User: The target is a BolA family transcriptional regulator from the DPANN group, possibly a single domain of it: MKFTDQIKQKIELALPGAEVNVLDQSSEHQEHNPVGAHIEVQITYSGFAKKSLLEQHQMIYKILQEEMKEQIHALKIKSKIE

The starting binder is an antibody Fv: VH: QVQLQESGAEVMKPGASVKISCKATGYNFTFGPMEWMKQRPGGGLEYIGEILILFDDTYYNEKFKGKATFTADTSSNTAYMQLSSLTSEDSAVYYCARRLPKGEYWGQGTTLTVSS VL: DIELTQSPATLSVTPGDSVSLSCRASQSVSNYLHWYQQKSHEPPRLLIKYASTLQSGIPSRFSGSGSGTDFTLSINSVETEDFGMYFCGQHRKLPITFGGGTKLEIK

Computed backbone of the complex, before any changes:
């Protein structure tokens, strides 16, 4: 089971109705052998309505807080309402 | 071993309020939302809304705004739904439910009867 | 709200028959469409998630297909324990919505 698939599943379960794509961009940062992944999360979720962009991103960070400890080196989020 | 256990059946008079509980065991209570559904006799399922316990945030289906209120108690791993200003249209079976990586789990249902 | 229309409302069949149940969405739900079985006096039971993925513990005679707006639940060789109600539900967009159901009954 790929790490990106695990991240996608975790977000979808935490935010029912979210459409989630997860990209591993670690190969584009080859300065070092990997110390954690470079992850982009693309999410469309109607439950973001009336939330600021900061609030939307904070929700994703909170969902992934354990992964951010060691497994994710950098997290980029692209969030949309619809 | 995941289990959602709802409170027992209720018989209420019009105008009253009722609070239905849903106790969760066997998983991390704050992971994912607790969803609430209504099913009238012979009718389909209606989504009332959900509480995103991790964020202390709620979403209500427009049809149920002002009718339903969700809360959760993380110390007892229990979610609650309060229904206010009861009418005969509120007579139904009410379910709590949630989806986890291993599967989807539903409470056993709470039958509410509102009669004068 | 995304409306889910199920057809037929009732299917009367003999054990051993194969059947297909339809669910149509008023707008695309991609593959965020799930199928449920409900027997009398029981909560719904998840059969198929994400249009076509069989839930663990569900017999392989159940299968799902479709994406976007048109979805099908198929039961190959109906068994006596399969009689009951079947609902589709979409989780693509809030509010979550369900179809009106198809009753599978013995002929």
């Amino acid at each position: 089971m790929k790490f990106t698939d695990q991240i996608k599943q975790k977000i979808e379960l935490a935010l029912p109705g979210a459409e989630v794509n997860v990209l591993d961009q670690s190969s584009e940062h080859q300065e070092h052998n990997p110390v954690g992944a470079h992850i982009e999360v693309q999410i469309t979720y109607s439950g973001f309505a009336k939330k600021s962009l900061l609030e939307q991103h904070q929700m994703i960070y909170k969902i992934l807080q354990e992964e951010m400890k060691e497994q994710i080196h950098a997290l980029k989020i692209k969030s949309k309402i619809e | 071993q995941v289990q959602l256990q709802e409170s027992g059946a209720e018989v209420m008079k019009p105008g009253a309020s009722v609070k239905i509980s849903c106790k969760a065991t066997g998983y991390n209570f704050t992971f994912g939302p607790m969803e609430w559904m209504k099913q009238r006799p012979g009718g389909g399922l209606e989504y009332i809304g959900e509480i995103l316990i991790l964020f202390d945030d709620t979403y209500y289906n427009e049809k149920f705004k002002g009718k339903a209120t969700f809360t959760a108690d993380t110390s007892s791993n229990t979610a609650y739904m309060q229904l206010s200003s009861l009418t005969s249209e509120d007579s139904a079976v009410y379910y709590c439910a949630r989806r986890l990586p291993k599967g989807e789990y539903w409470g056993q249902g709470t039958t509410l009867t509102v009669s004068s | 709200d995304i409306e889910l229309t199920q057809s037929p409302a009732t299917l009367s069949v003999t054990p051993g028959d194969s059947v297909s149940l339809s669910c149509r969405a008023s707008q695309s739900v991609s593959n965020y469409l799930h199928w449920y079985q409900q027997k009398s006096h029981e909560p719904p039971r998840l059969l198929i998630k994400y249009a076509s993925t069989l839930q663990s513990g569900i017999p392989s005679r159940f299968s799902g297909s479709g994406s976007g707006t048109d979805f099908t639940l198929s039961i190959n060789s109906v068994e006596t324990e399969d009689f009951g109600m079947y609902f589709c539900g979409q989780h693509r967009k809030l509010p979550i919505t369900f179809g009106g159901g198809t009753k599978l009954e013995i002929k």

Where does it sit on the target?

Advisor: All structures and outcomes here are computed predictions, untested by experiment. HC and LC mark the binder's heavy and light chains, each numbered sequentially rather than by an antibody scheme.

The Fv covers the target helix carrying Glu12 and Leu13 and the following loop through Pro16 and Gly17. CDR-H2 reaches target Lys51 and a second helix bearing Met59, Lys62 and Ile63, while the LC meets target strand residues Glu19 and Tyr45. Each round compares a mutation with the parent sequence, the best design so far.

User: Rank HC Leu54Ile against the parent sequence. Which binds more strongly?

Advisor: Neither; they are predicted to be about equivalent, so the parent stays. In CDR-H2, leucine rests against target Lys62 and makes a backbone hydrogen bond to it. Isoleucine keeps the packing without the bond, which suggests that bond matters little.

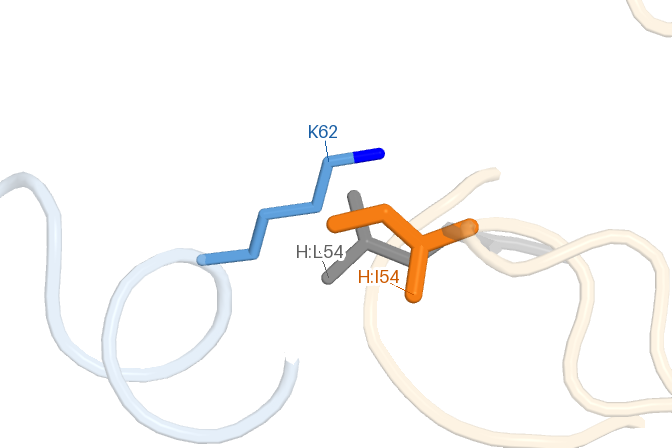
HC Leu54Ile beside target Lys62, with the old side chain gray, the new one orange and the target's residues blue. In every panel, a dashed line is a polar contact in that particular model; a bond that most other predictions lack is treated as absent in the text.

User: Would LC Lys93Arg hurt how the binder sticks?

Advisor: No, no real effect is predicted, and lysine stays. This CDR-L3 residue grazes target Gly17, whereas arginine grazes target Glu82. Both are positive, and neither engages much.

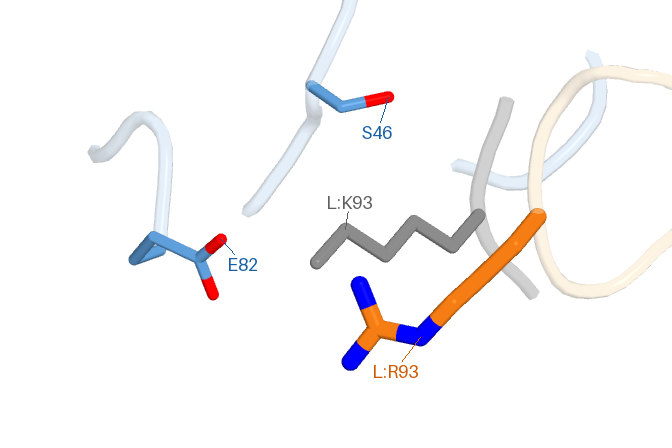
LC Lys93Arg with target Ser46 and Glu82.

User: Is LC His91Val bad news for binding?

Advisor: It is predicted to be neither good nor bad, so histidine remains. Either residue in this CDR-L3 position hydrogen-bonds to target Gly17 backbone to backbone, which needs no particular side chain.

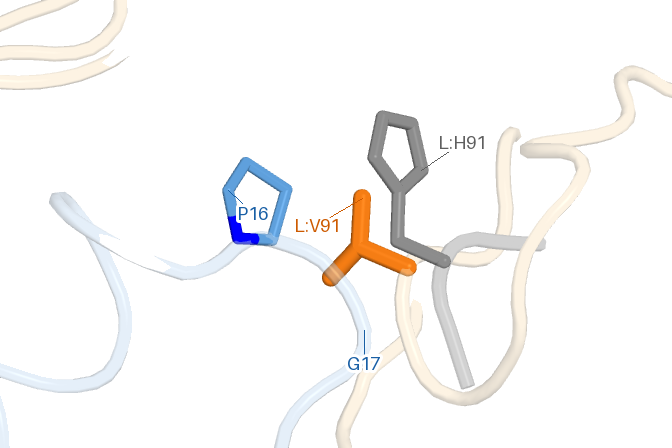
LC His91Val with target Pro16 and Gly17.

User: Where does HC Phe31Met stand relative to the parent sequence?

Advisor: About level in predicted binding, and it is not kept. The CDR-H1 phenylalanine lies against target Lys10 and Leu13, while methionine retains only Lys10. The ring appears dispensable.

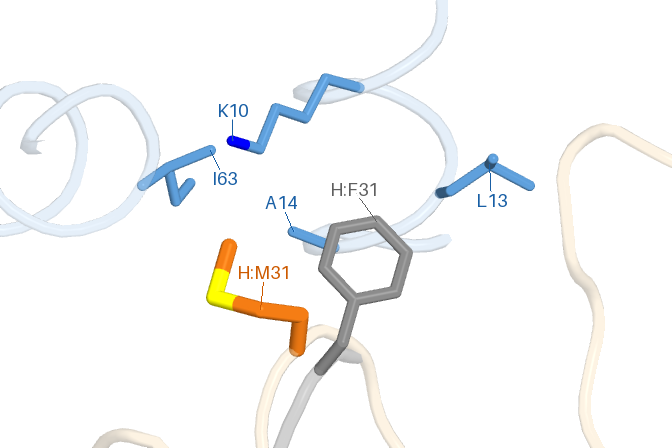
HC Phe31Met with target Lys10, Leu13, Ala14 and Ile63.

User: Which binds more strongly, HC Phe55Tyr or the parent sequence?

Advisor: The parent is predicted to, and it stays. This CDR-H2 phenylalanine nestles against target Met59, Lys62 and Ile63. Tyrosine yields no reliable pose, so its contacts are unknown, but its hydroxyl may suit that largely nonpolar patch poorly.

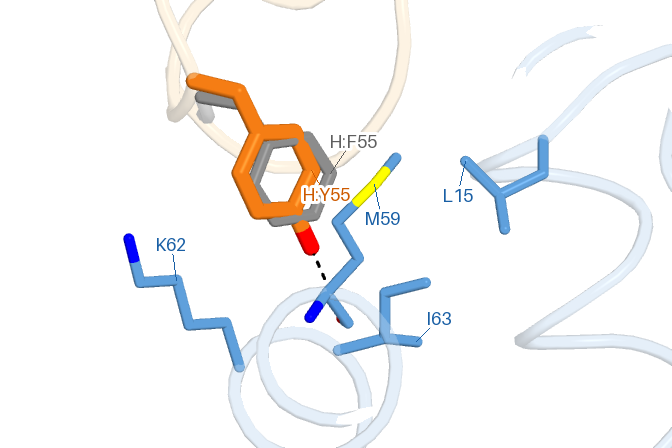
HC Phe55Tyr with target Leu15, Met59, Lys62 and Ile63.

User: Would LC Tyr50Asn hurt binding?

Advisor: Yes, it is predicted to hurt, so tyrosine stays. This CDR-L2 ring only brushes target Glu12, and the asparagine variant cannot be placed with confidence. So faint a contact does not explain the loss.

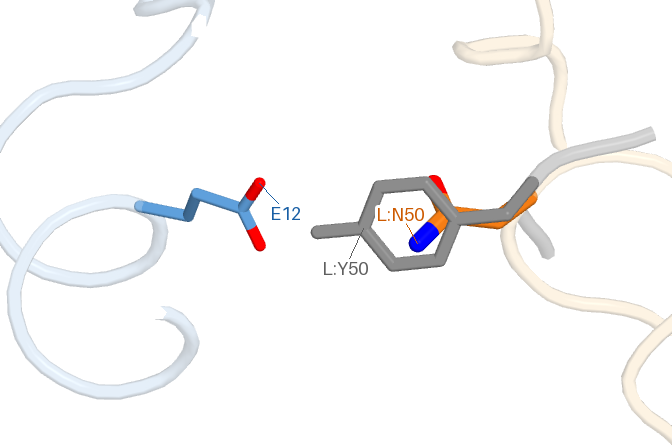
LC Tyr50Asn with target Glu12.

User: Is HC Leu100Phe bad news?

Advisor: No, it is very good news: predicted binding is far better, and this becomes the parent sequence. In CDR-H3, leucine hardly reaches target Leu13, whereas phenylalanine packs against it. HC Phe31 also gains target Ala14 and Ile63, and HC Phe55 gains target Leu15.

In exchange, HC Pro33 leaves target Ala14, and the hydrogen bonds from LC Tyr32 to target Glu12 and LC His91 to target Gly17 disappear. The broader hydrophobic packing plausibly outweighs these losses.

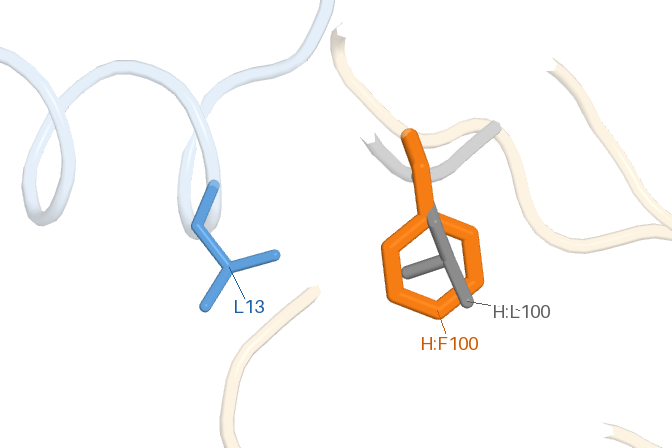
HC Leu100Phe with target Leu13, the old binder laid onto the new pose.

User: Where does HC Asp57Glu stand against this parent?

Advisor: Behind it in predicted binding, so it is dropped. Both acids form a salt bridge from CDR-H2 to target Lys51, leaving the decline unexplained by the contacts.

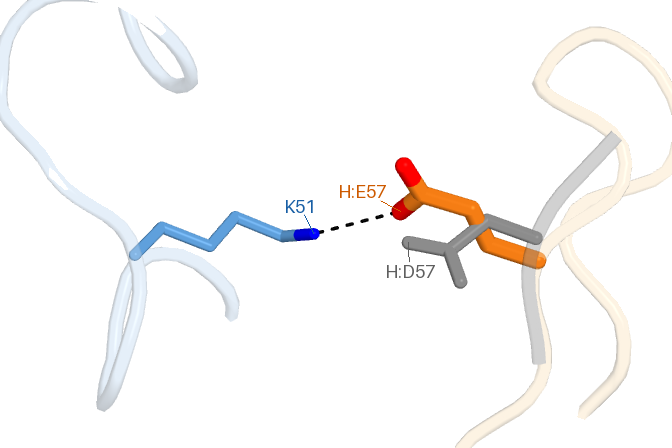
HC Asp57Glu with target Lys51.

User: Rank HC Asp57Met against the parent sequence.

Advisor: They look equivalent in the prediction, and aspartate stays. Methionine gives up the salt bridge but lies along target Lys51 and Met59. Nonpolar contact may compensate for the lost charge pair.

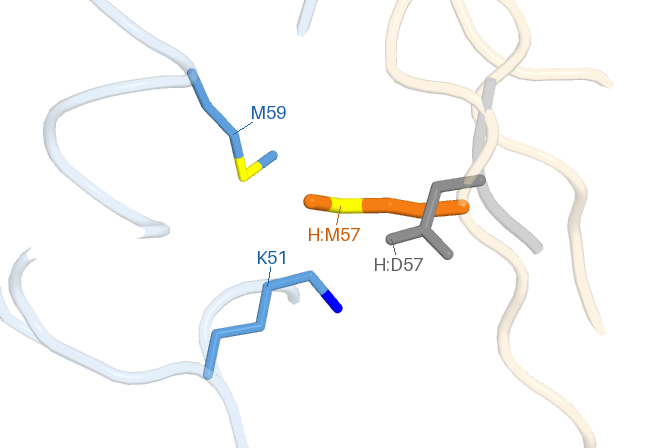
HC Asp57Met with target Lys51 and Met59.

User: Would LC Arg92Gln hurt binding?

Advisor: Yes, it is expected to, so arginine remains. In this parent, the CDR-L3 arginine only skims target Ser46 and Glu82, and glutamine skims Ser46 alone. Those contacts explain little, though arginine's salt bridge to target Glu19 in the starting design suggests that positive charge is useful here.

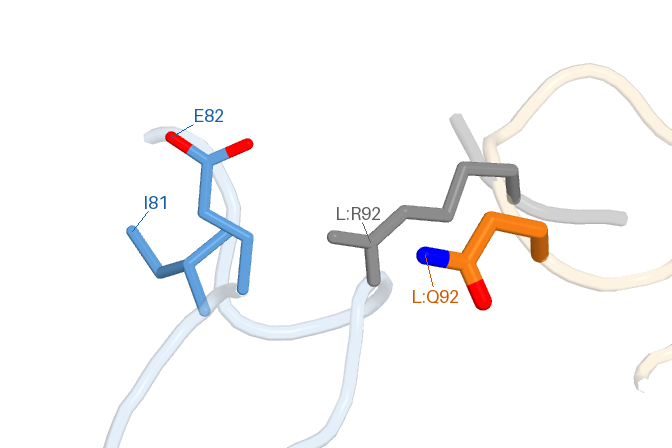
LC Arg92Gln with target Ile81 and Glu82.

User: Is HC Phe31Asp bad news for binding?

Advisor: No, it is predicted to be good news, and it joins the parent sequence. Phenylalanine contacts target Lys10, Leu13, Ala14 and Ile63, while aspartate keeps only Leu13. Elsewhere, target Ser46 gains packing from LC Lys93 and a backbone hydrogen bond from LC Leu94. The local contacts do not explain the improvement, which may come from these LC gains.

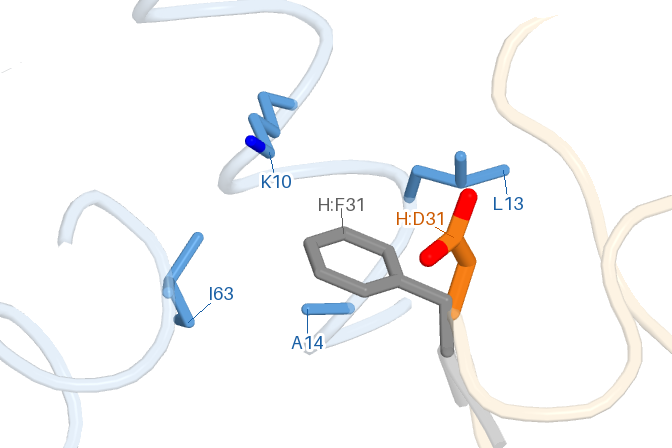
HC Phe31Asp with target Lys10, Leu13, Ala14 and Ile63.

User: Where does HC Leu52Lys stand relative to the parent sequence?

Advisor: Far behind in predicted binding, and it is discarded. The CDR-H2 leucine lightly touches target Leu15 and Tyr45. Lysine presses against both and target Met59, and hydrogen-bonds to Tyr45. However, HC Phe55 loses target Leu15, and both new LC contacts with target Ser46 go. Placing a charge among hydrophobic residues probably costs more than the added contacts return.

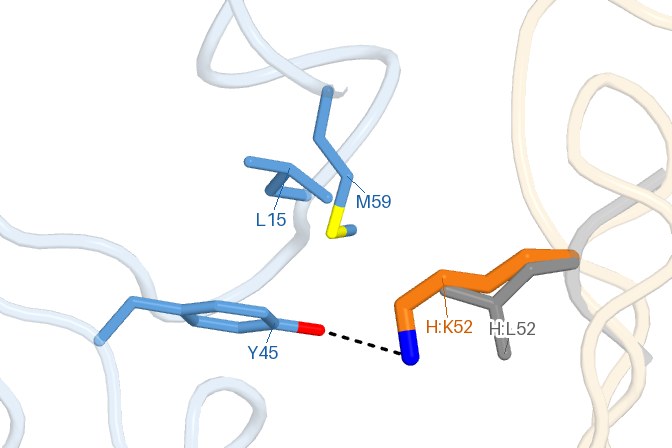
HC Leu52Lys with target Leu15, Tyr45 and Met59.

User: Which binds more strongly, HC Leu52Phe or the parent sequence?

Advisor: The parent, by prediction, so leucine stays. Phenylalanine merely grazes target Ala14, Leu15 and Tyr45. LC Tyr32 gains a hydrogen bond to target Glu19 but leaves target Gly17, LC Arg92 loses its salt bridge to Glu19, and LC Lys93 leaves target Ser46. The bulkier ring may disturb how the Fv sits.

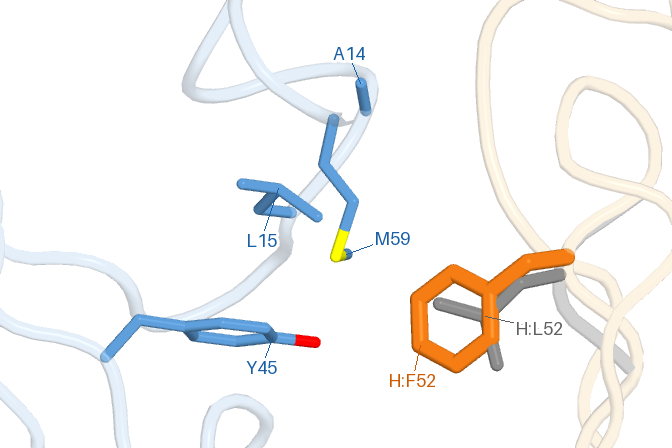
HC Leu52Phe with target Ala14, Leu15, Tyr45 and Met59.

User: Would HC Pro33Val hurt how the binder sticks?

Advisor: Yes, it is predicted to hurt badly, and proline is retained. This CDR-H1 proline sits against target Pro16, while valine gives no trustworthy pose. Proline's ring may provide both a close fit and a constrained loop shape.

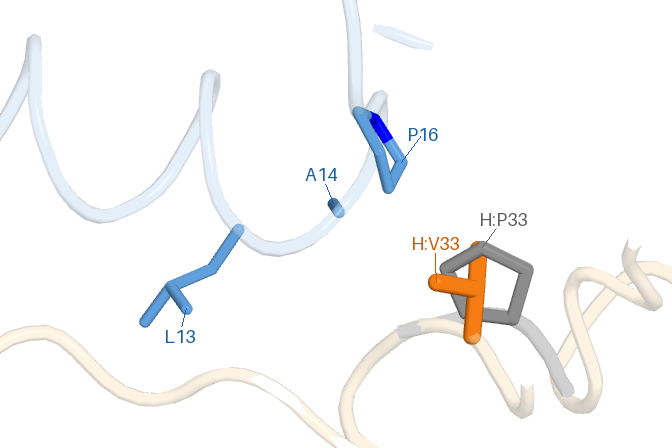
HC Pro33Val with target Leu13, Ala14 and Pro16.

User: Is HC Leu54Tyr bad news?

Advisor: No, predicted binding improves, and this becomes the parent sequence. Leucine contacts target Lys62 and Ile63; tyrosine keeps Lys62 and hydrogen-bonds to target Gln65, which neither leucine's nor isoleucine's side chain can do.

The pose also shifts. HC Pro33 gains target Leu13 and Ala14, and HC Glu35 replaces HC Arg99 against target Pro16. HC Phe55 loses target Leu15, and HC Arg98 loses its hydrogen bond to the backbone of target Leu13. Both the new bond and the shift may contribute.

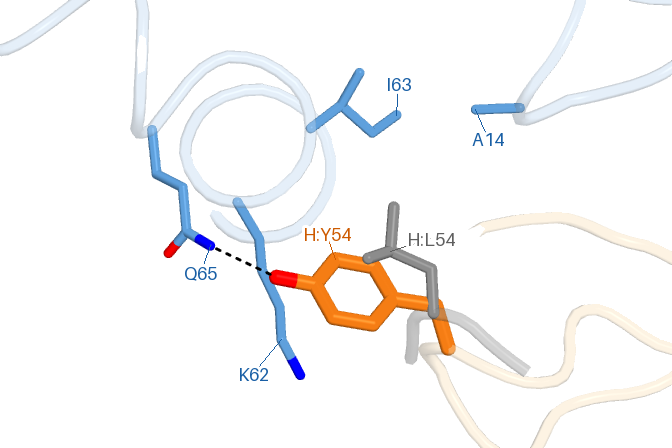
HC Leu54Tyr with target Ala14, Lys62, Ile63 and Gln65.

User: Where does HC Leu52Ile stand against this parent?

Advisor: Far behind in predicted binding, so it is not kept. Leucine now packs against target Leu15 and Tyr45, while the isoleucine variant has no dependable pose. As the two match in size, branching next to the backbone may be what fits poorly.

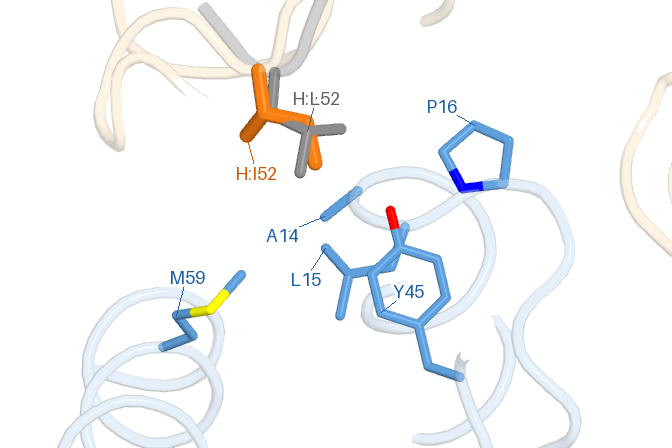
HC Leu52Ile with target Ala14, Leu15, Pro16, Tyr45 and Met59.

User: Which design is best overall?

Advisor: HC Phe31Asp + Leu54Tyr + Leu100Phe, with the LC unchanged. It is predicted to bind far better than the start, and its interface is modelled with confidence.

Its sequence is: VH: QVQLQESGAEVMKPGASVKISCKATGYNFTDGPMEWMKQRPGGGLEYIGEILIYFDDTYYNEKFKGKATFTADTSSNTAYMQLSSLTSEDSAVYYCARRFPKGEYWGQGTTLTVSS VL: DIELTQSPATLSVTPGDSVSLSCRASQSVSNYLHWYQQKSHEPPRLLIKYASTLQSGIPSRFSGSGSGTDFTLSINSVETEDFGMYFCGQHRKLPITFGGGTKLEIK

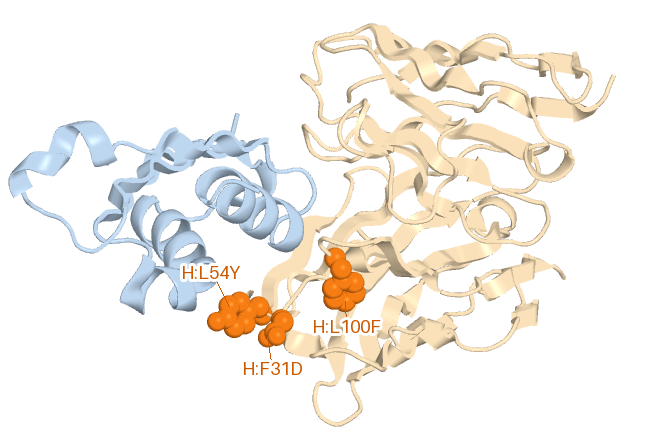
The whole final complex, with the target pale blue, the binder pale orange and the side chains that differ from the start as orange spheres.

User: What does this target want from a binder?

Advisor: The predictions favor closely fitted nonpolar side chains around target Leu13 to Pro16: phenylalanine at HC 100, proline at HC 33 and leucine at HC 52. On the second helix, they favor phenylalanine at HC 55 against target Met59 and Ile63, and tyrosine at HC 54 reaching target Gln65.

Polar contacts surround this core. The predictions favor keeping LC Arg92 by target Glu19 and LC Tyr50 by target Glu12, where LC Tyr32 also hydrogen-bonds in the final model. HC 57 can meet target Lys51 with aspartate or methionine, and HC 31 does better with aspartate than phenylalanine.

They argue against lysine, phenylalanine or isoleucine at HC 52, valine at HC 33, a hydroxyl on the HC 55 ring, a longer acid at HC 57, asparagine at LC 50 and glutamine at LC 92. Neither chemical similarity nor extra contact guarantees a better predicted fit.